The target was an HNH domain-containing protein; the chain modelled here may be one domain of it.

Target sequence: MLGGASQPLDVGRTRRYFTKTQRLALARLQGGCTADGCDWPPSMCHAHHRTPWHAGGKTDLDQGYLLCPRHHARAHDPAYETTYHHHRITFARTRPMRT

Starting binder, an 80-residue minibinder: SRILEEILRAVEEAESIEEAREKVSKIVREHLPEEEAREVIMFLKSAKENVMENLEDEDEEQRLKQFKRLVKYYMKEFLQ

Folding the sequences together gives this model.
């Protein structure tokens, strides 16, 4: 964990949402939606916090993952478990979708 | 498809994000299986969150324009 090492664009707990400059940096670093197999362009993605703001997440570049709105919704869906890799996010179902 | 054309028209004509969400939700509930309609409705919510967060420093016109872009892109892919 690099919690003590700040980067020039990191804003920590001073802002909840990623700044425009941070989103541009994420776009350059990640190229678009980081969900495995997704090709949505960065201009159509949300900058998603790996550690939720509610749980103390910092608005730092290493916490941001671009997700298109479909996969952003999935990341908040309790039916899925989200796994973070260095460059990608994967989802696995955690419970039945049908009764 | 006819459903896609109806959705794209509703999105283009909408004057607010909420109007677009309401019109598209109505169309998909009327024409798609419940599971597919629910998926579209969840996308619309997420797309609204996207523009509200990413474009918080822009005006409502810019947020609406981007919302429409997101919905059109998604629906073309979803309903091919």

All structures and binding changes reported below were predicted by a computational model; none was measured in an experiment.

The first replacement was methionine 42 to leucine, in the third helix of the binder. In the incumbent, Met42 made only a glancing contact with target Ala73. Variant methionine 42 to leucine on the binder; predicted affinity matched to the running best. The incumbent was kept. Leu42 had no lasting contact with the target. Both side chains are hydrophobic and little contact was at stake, which probably explains the small effect.

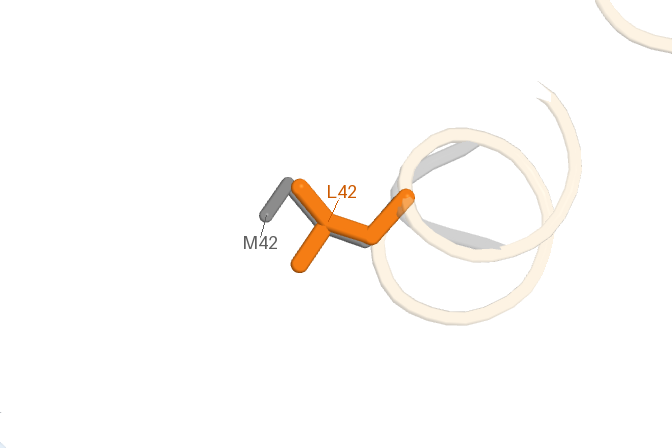
Methionine 42 to leucine on the binder, old side chain in gray and new one in orange; target residues are shown in blue in close-ups, but none lay near enough to be drawn here. In every panel, a dashed line is a polar contact in that particular model; the discussion ignores those that don't recur across predictions.

The next variant carried phenylalanine 43 to tryptophan, one position along the same helix. Phe43 lay against target Trp40, Pro69 and Arg70, a largely hydrophobic patch. Should phenylalanine 43 to tryptophan be adopted, the target was expected to be held more weakly, so the incumbent stayed. The model could not place this variant on the target reliably, and no new contacts can be described. Tryptophan is also aromatic but larger, and the added bulk may not have been accommodated.

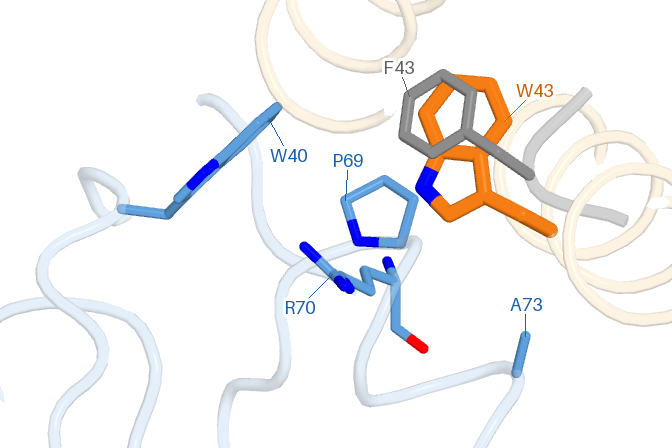
Phenylalanine 43 to tryptophan on the binder, with target Trp40, Pro69, Arg70 and Ala73.

The same position was then tested with phenylalanine 43 to glutamate. The contacts at stake were again those of Phe43 with target Trp40, Pro69 and Arg70. With phenylalanine 43 to glutamate, the binder was predicted to bind the target less avidly, and the incumbent was retained. Again the model settled on no dependable arrangement of the complex. A charged carboxylate is a poor substitute for an aromatic ring against Trp40 and Pro69, and the nearby positive charge of Arg70 evidently did not make up for that in the prediction.

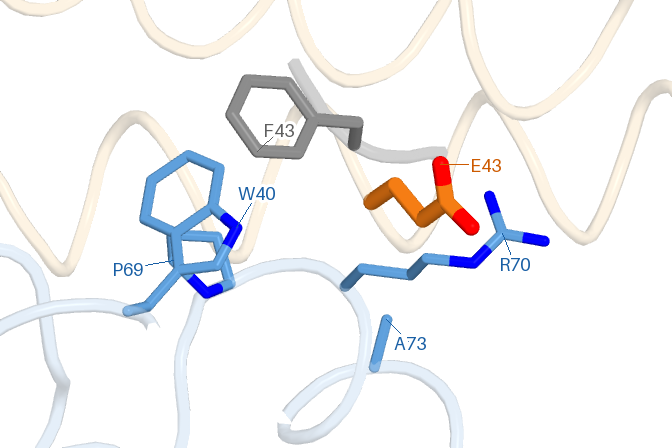
Phenylalanine 43 to glutamate on the binder, with target Trp40, Pro69, Arg70 and Ala73.

Alanine 47 to leucine followed, also in helix 3. Ala47 was a small residue just within reach of target Pro69. Modeling suggested that, upon alanine 47 to leucine, the binder lost affinity for the target. The incumbent did not change. No trustworthy pose was obtained, so the fate of the Pro69 contact is unknown. The likeliest reason is size: leucine is considerably bulkier than alanine and may have crowded a close approach between helix and target.

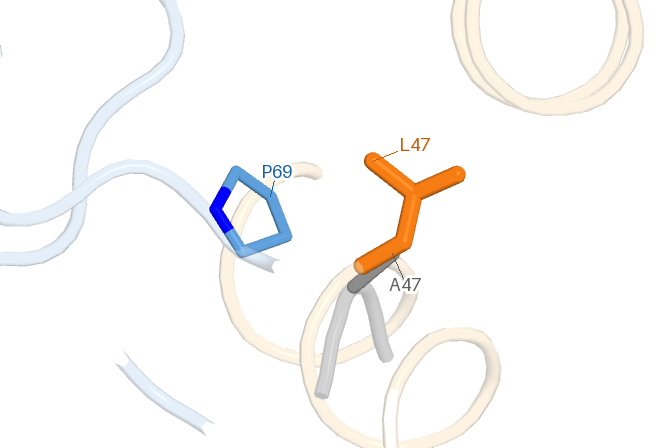
Alanine 47 to leucine on the binder, with target Pro69.

Glutamate 77 to arginine moved the work to helix 4. Glu77 hydrogen-bonded to target Trp40, but it also sat close to target Asp39, a loop residue of the same negative charge. Regarding the target, the glutamate 77 to arginine variant was predicted to be a better binder than the running best. It became the new incumbent. Arg77 formed a salt bridge with Asp39. Exchanging a repulsive pair of charges for an attractive one probably accounts for the gain, even though the listed hydrogen bond to Trp40 was gone.

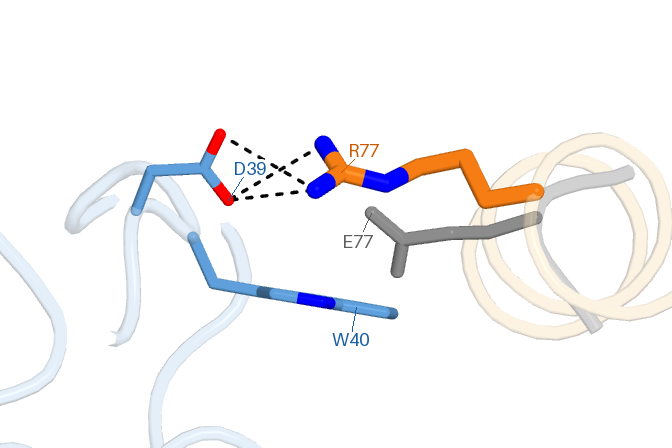
Glutamate 77 to arginine on the binder, with target Asp39 and Trp40.

On this new background, glutamate 53 to tryptophan was introduced near the end of helix 3. Glu53 rested against target Tyr17 and His46 and hydrogen-bonded to His46. Introduce glutamate 53 to tryptophan and what you got, by prediction, was no shift in binding; the incumbent was kept. Trp53 still lay against Tyr17 but gave up His46. Elsewhere, binder Ser46 gained hydrogen bonds to His46 through both its backbone and its side chain, and the side chain of binder Asn50 gained one to the backbone of target Met44, while binder Asn54 lost its packing against target Arg23. These gains and losses may simply have offset one another.

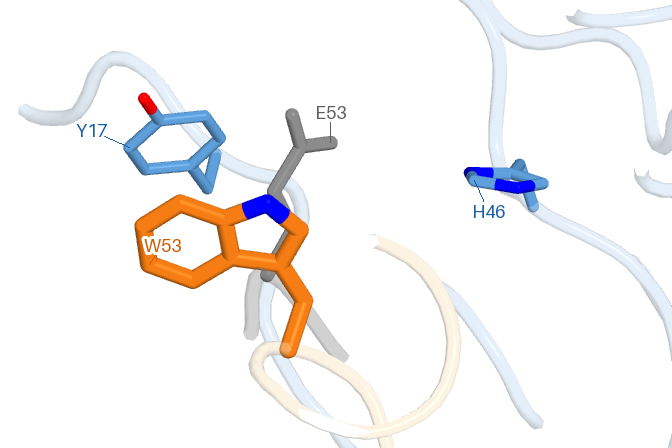
Glutamate 53 to tryptophan on the binder, with target Tyr17 and His46.

Phenylalanine 43 to leucine returned to the residue resting on target Trp40, Pro69 and Arg70. Variant phenylalanine 43 to leucine on the binder; predicted affinity decreased relative to the running best. The incumbent therefore still carried Phe43. No reliable placement emerged here either. Leucine is hydrophobic but has no aromatic ring, so greasiness alone was apparently not enough. Together with the tryptophan and glutamate variants, this suggests that the site depends on an aromatic side chain of about the size of phenylalanine.

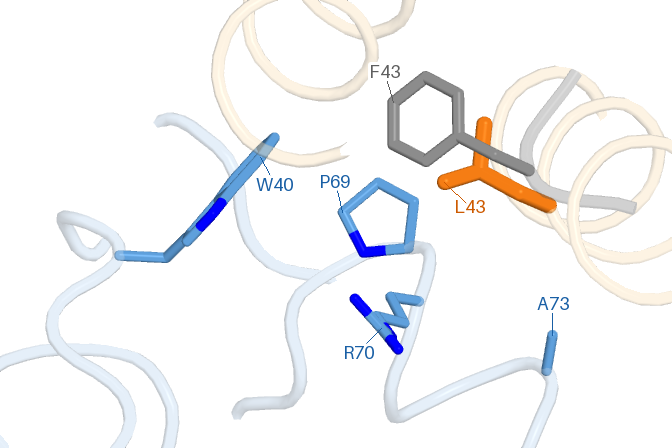
Phenylalanine 43 to leucine on the binder, with target Trp40, Pro69, Arg70 and Ala73.

The next replacement was arginine 69 to proline, in helix 4. The long side chain of Arg69 lay along target Met44, a loop residue. Should arginine 69 to proline be adopted, the target was expected to be held more weakly, and the incumbent stayed in place. The model offered no firm pose. Proline fits poorly within a helix, so the replacement may have disturbed the helix itself as well as removing the reach toward Met44.

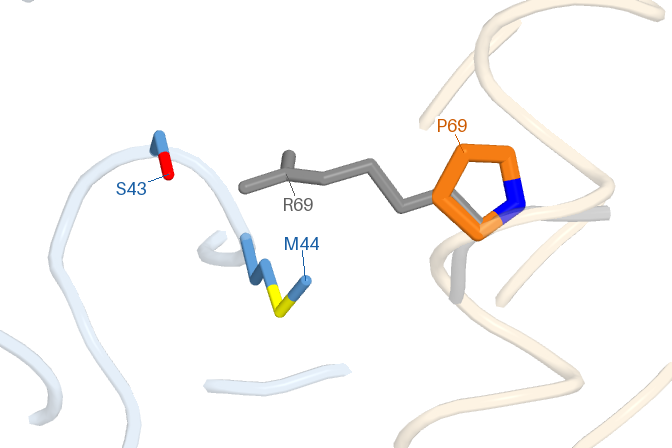
Arginine 69 to proline on the binder, with target Ser43 and Met44.

Tyrosine 73 to tryptophan, also in helix 4, exchanged one aromatic residue for a larger one. Tyr73 was in contact with target Trp40, Pro41 and Met44. With tyrosine 73 to tryptophan, the binder was predicted to bind the target less avidly, leaving the incumbent unchanged. The complex could not be modelled with confidence, so no replacement contacts are available. The extra bulk of tryptophan may have been hard to fit among these three residues.

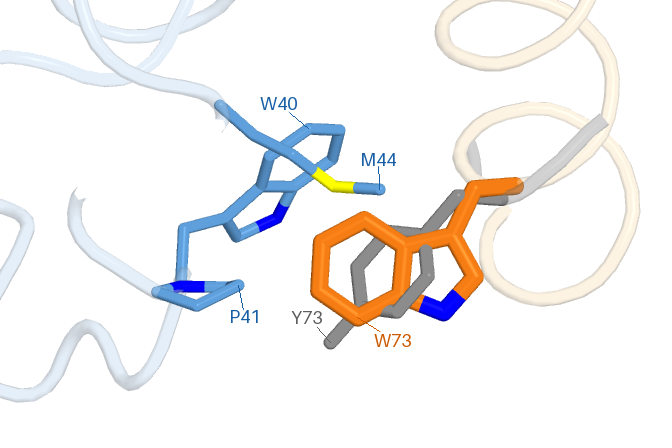
Tyrosine 73 to tryptophan on the binder, with target Trp40, Pro41 and Met44.

Leucine 70 to methionine was a milder change on the same helix. Leu70 made hydrophobic contact with target Met44. Modeling suggested that, upon leucine 70 to methionine, the binder lost affinity for the target. Leu70 was retained. No dependable pose was available, and because both side chains are hydrophobic and similar in size, the known contacts do not explain the loss.

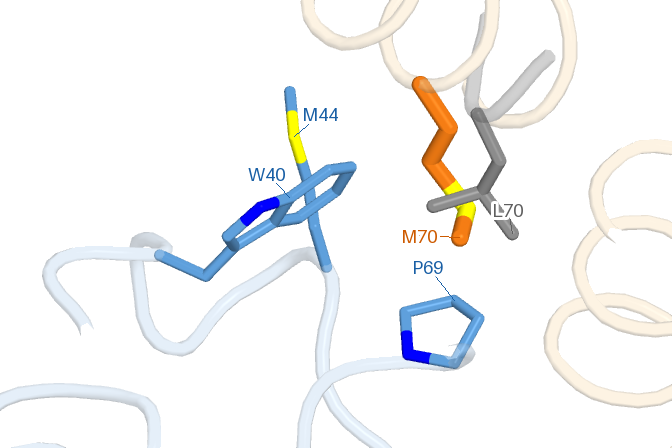
Leucine 70 to methionine on the binder, with target Trp40, Met44 and Pro69.

Asparagine 50 to phenylalanine placed an aromatic ring in helix 3. In the incumbent, Asn50 made only slight contact with target Met44, Cys45, His46 and Pro69. Regarding the target, the asparagine 50 to phenylalanine variant was predicted to be a far better binder than the running best, and it became the new incumbent. Phe50 lay firmly against Met44, Cys45 and His46. Around it, binder Glu35 gained a salt bridge with target Arg93, binder Arg38 gained one with target Asp77, and binder Glu39 exchanged its salt bridge with target Arg70 for a hydrogen bond to target Tyr80. Binder Glu53 lost its contact with Tyr17 and its hydrogen bond to His46. A large hydrophobic side chain in place of a small polar one is the likely main cause, though the new salt bridges may have contributed.

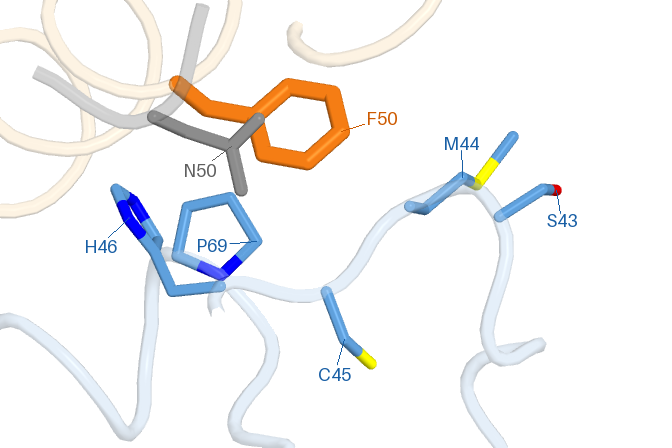
Asparagine 50 to phenylalanine on the binder, with target Ser43, Met44, Cys45, His46 and Pro69.

Serine 46 to proline was then tried on the Phe50 background. Ser46 was richly connected: its backbone hydrogen-bonded to target His46, its side chain hydrogen-bonded to His46, His72 and the backbone of Pro69, and it also touched Pro69. Introduce serine 46 to proline and what you got, by prediction, was a steep decline in binding. The incumbent kept Ser46. Pro46 touched Pro69 and Ala73 but made none of those hydrogen bonds. Binder Phe50 gained contact with Pro69, Asn54 a hydrogen bond to His46 and Tyr73 contact with Pro41, whereas the salt bridges of Glu35 and Arg38 and the hydrogen bond of Glu39 to Tyr80 disappeared. Proline has no side-chain hydroxyl, and the lost polar network probably outweighed the added packing.

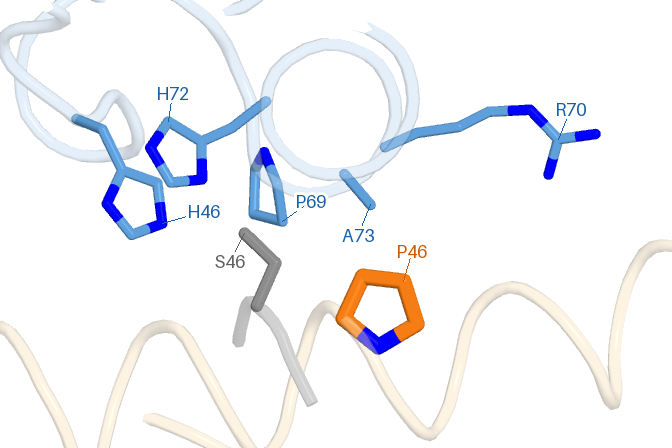
Serine 46 to proline on the binder, with target His46, Pro69, Arg70, His72 and Ala73.

Alanine 47 to tryptophan revisited the small residue beside target Pro69, which Ala47 still touched only lightly. Variant alanine 47 to tryptophan on the binder; predicted affinity strongly decreased relative to the running best. Ala47 was kept. The model again found no reliable pose. As with leucine, the probable difficulty was bulk, and tryptophan is larger still.

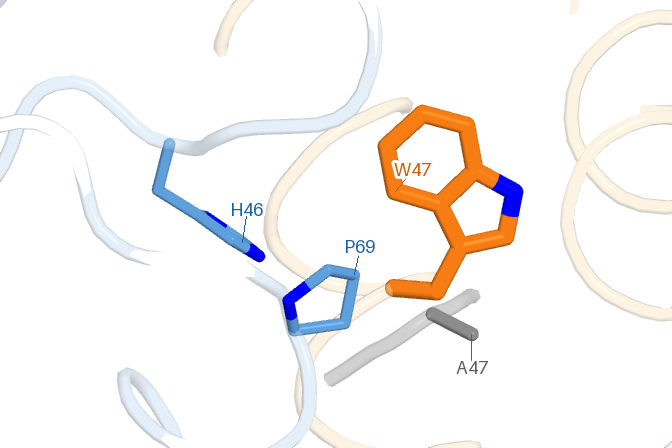
Alanine 47 to tryptophan on the binder, with target His46 and Pro69.

Glutamate 53 to alanine trimmed a side chain that, since the arrival of Phe50, had only grazed target His46. Should glutamate 53 to alanine be adopted, the target was expected to be held more weakly, and the incumbent was kept. Ala53 made no lasting contact with the target. So slight a contact does not readily explain the loss, and its cause remains open.

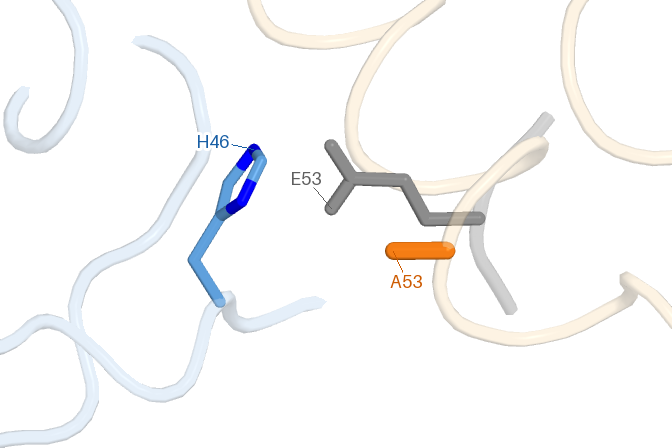
Glutamate 53 to alanine on the binder, with target His46.

Serine 46 to threonine preserved a hydroxyl group while adding a methyl. At stake were the same hydrogen bonds to target His46, His72 and the Pro69 backbone, along with the contact with Pro69. With serine 46 to threonine, the binder was predicted to bind the target far less avidly, so Ser46 remained in the incumbent. No confident arrangement was produced. Since threonine can also hydrogen-bond, the added size may have been the problem, which would mean that the site needs a group that is small as well as polar.

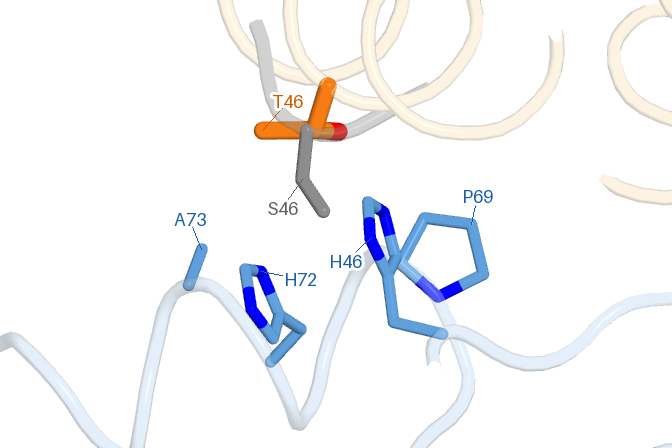
Serine 46 to threonine on the binder, with target His46, Pro69, His72 and Ala73.

Tyrosine 73 to arginine put a long, positively charged side chain where Tyr73 had rested on target Trp40 and Met44. Modeling suggested that, upon tyrosine 73 to arginine, the binder gained affinity for the target. The variant became the new incumbent. Arg73 kept the contacts with both Trp40 and Met44. Binder Glu39 regained its salt bridge with target Arg70 and gave up its hydrogen bond to Tyr80, Ser46 added contact with Ala73, and binder Phe78 lost its contact with Arg70. The restored salt bridge may have helped, but the direct contacts of residue 73 do not account for the gain.

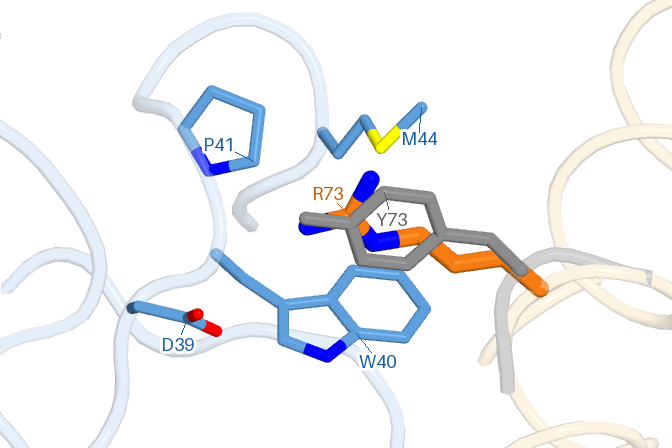
Tyrosine 73 to arginine on the binder, with target Asp39, Trp40, Pro41 and Met44.

Histidine 31 to arginine lay in helix 2, where His31 had no lasting contact with the target. Regarding the target, the histidine 31 to arginine variant was predicted to be about as good a binder as the running best, which was retained. Arg31 made no lasting contact either. At a distance, binder Glu39 exchanged its salt bridges with target Arg70 and Arg74 for a hydrogen bond to Tyr80. The position's lack of contact is consistent with the flat result.

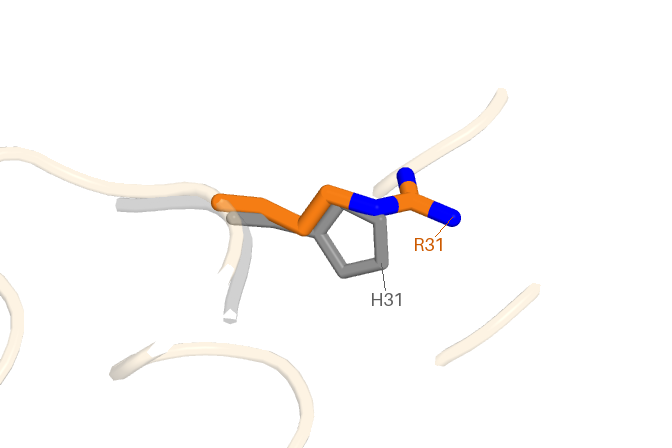
Histidine 31 to arginine on the binder, with no target residue near enough to be drawn.

Arginine 73 to tryptophan replaced the newly introduced arginine, which rested on target Trp40 and Met44. Introduce arginine 73 to tryptophan and what you got, by prediction, was a sharp decline in binding. The incumbent kept Arg73. Trp73 was modelled against the same two residues, so the contacts do not explain the loss. It may reflect the missing positive charge or the bulk of tryptophan, which had also fared poorly in place of Tyr73.

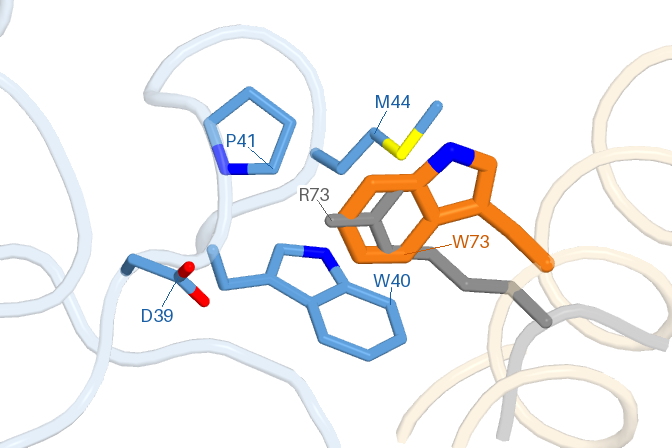
Arginine 73 to tryptophan on the binder, with target Asp39, Trp40, Pro41 and Met44.

The best design overall was thus the start with three replacements: glutamate 77 to arginine, asparagine 50 to phenylalanine and tyrosine 73 to arginine. It was predicted to bind far better than the starting binder, with a confidently modelled interface.

Final binder: SRILEEILRAVEEAESIEEAREKVSKIVREHLPEEEAREVIMFLKSAKEFVMENLEDEDEEQRLKQFKRLVKRYMKRFLQ

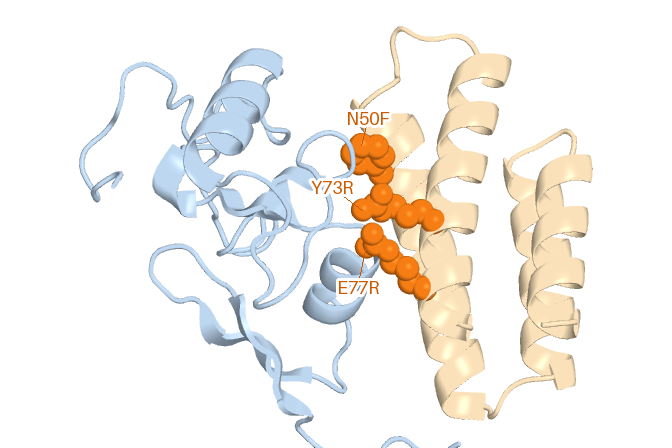
The whole final complex, with the target in pale blue, the binder in pale orange and the side chains that differ from the start as orange spheres.

For this target, the predictions favored a binder that presents helices 3 and 4 to a mixed surface of hydrophobic and charged residues. Position 43 called for phenylalanine against target Trp40, Pro69 and Arg70; a larger aromatic, an aliphatic and an acidic residue all fared worse. Position 50 favored a large hydrophobic side chain against Met44, Cys45 and His46, although phenylalanine was the only replacement tried there. Position 46 favored serine, small and able to hydrogen-bond to His46, His72 and the Pro69 backbone; neither proline nor threonine sufficed. Position 47, beside Pro69, was best left as alanine, since both larger residues were predicted to weaken binding.

On helix 4, position 77 favored a positive charge facing target Asp39, where a negative one was a liability. Position 73 favored arginine over tyrosine, and tryptophan failed against both, for reasons the contacts leave unclear. Leucine at 70 and arginine at 69 were each preferred to the single alternative tested. In the final model, binder Glu35, Arg38 and Glu39 also paired with target Arg93, Asp77 and the Arg70 and Arg74 pair, respectively, but none of the three was varied directly, so their individual worth is untested.

Positions 31 and 42 tolerated the one change each received. Position 53 was less clear: tryptophan was neutral before Phe50 was present, while alanine was unfavorable afterward. On balance, the predictions advise against adding bulk where helix 3 runs close to Pro69, against placing proline at the two helix positions where it was tried, and against setting negative charge beside Asp39.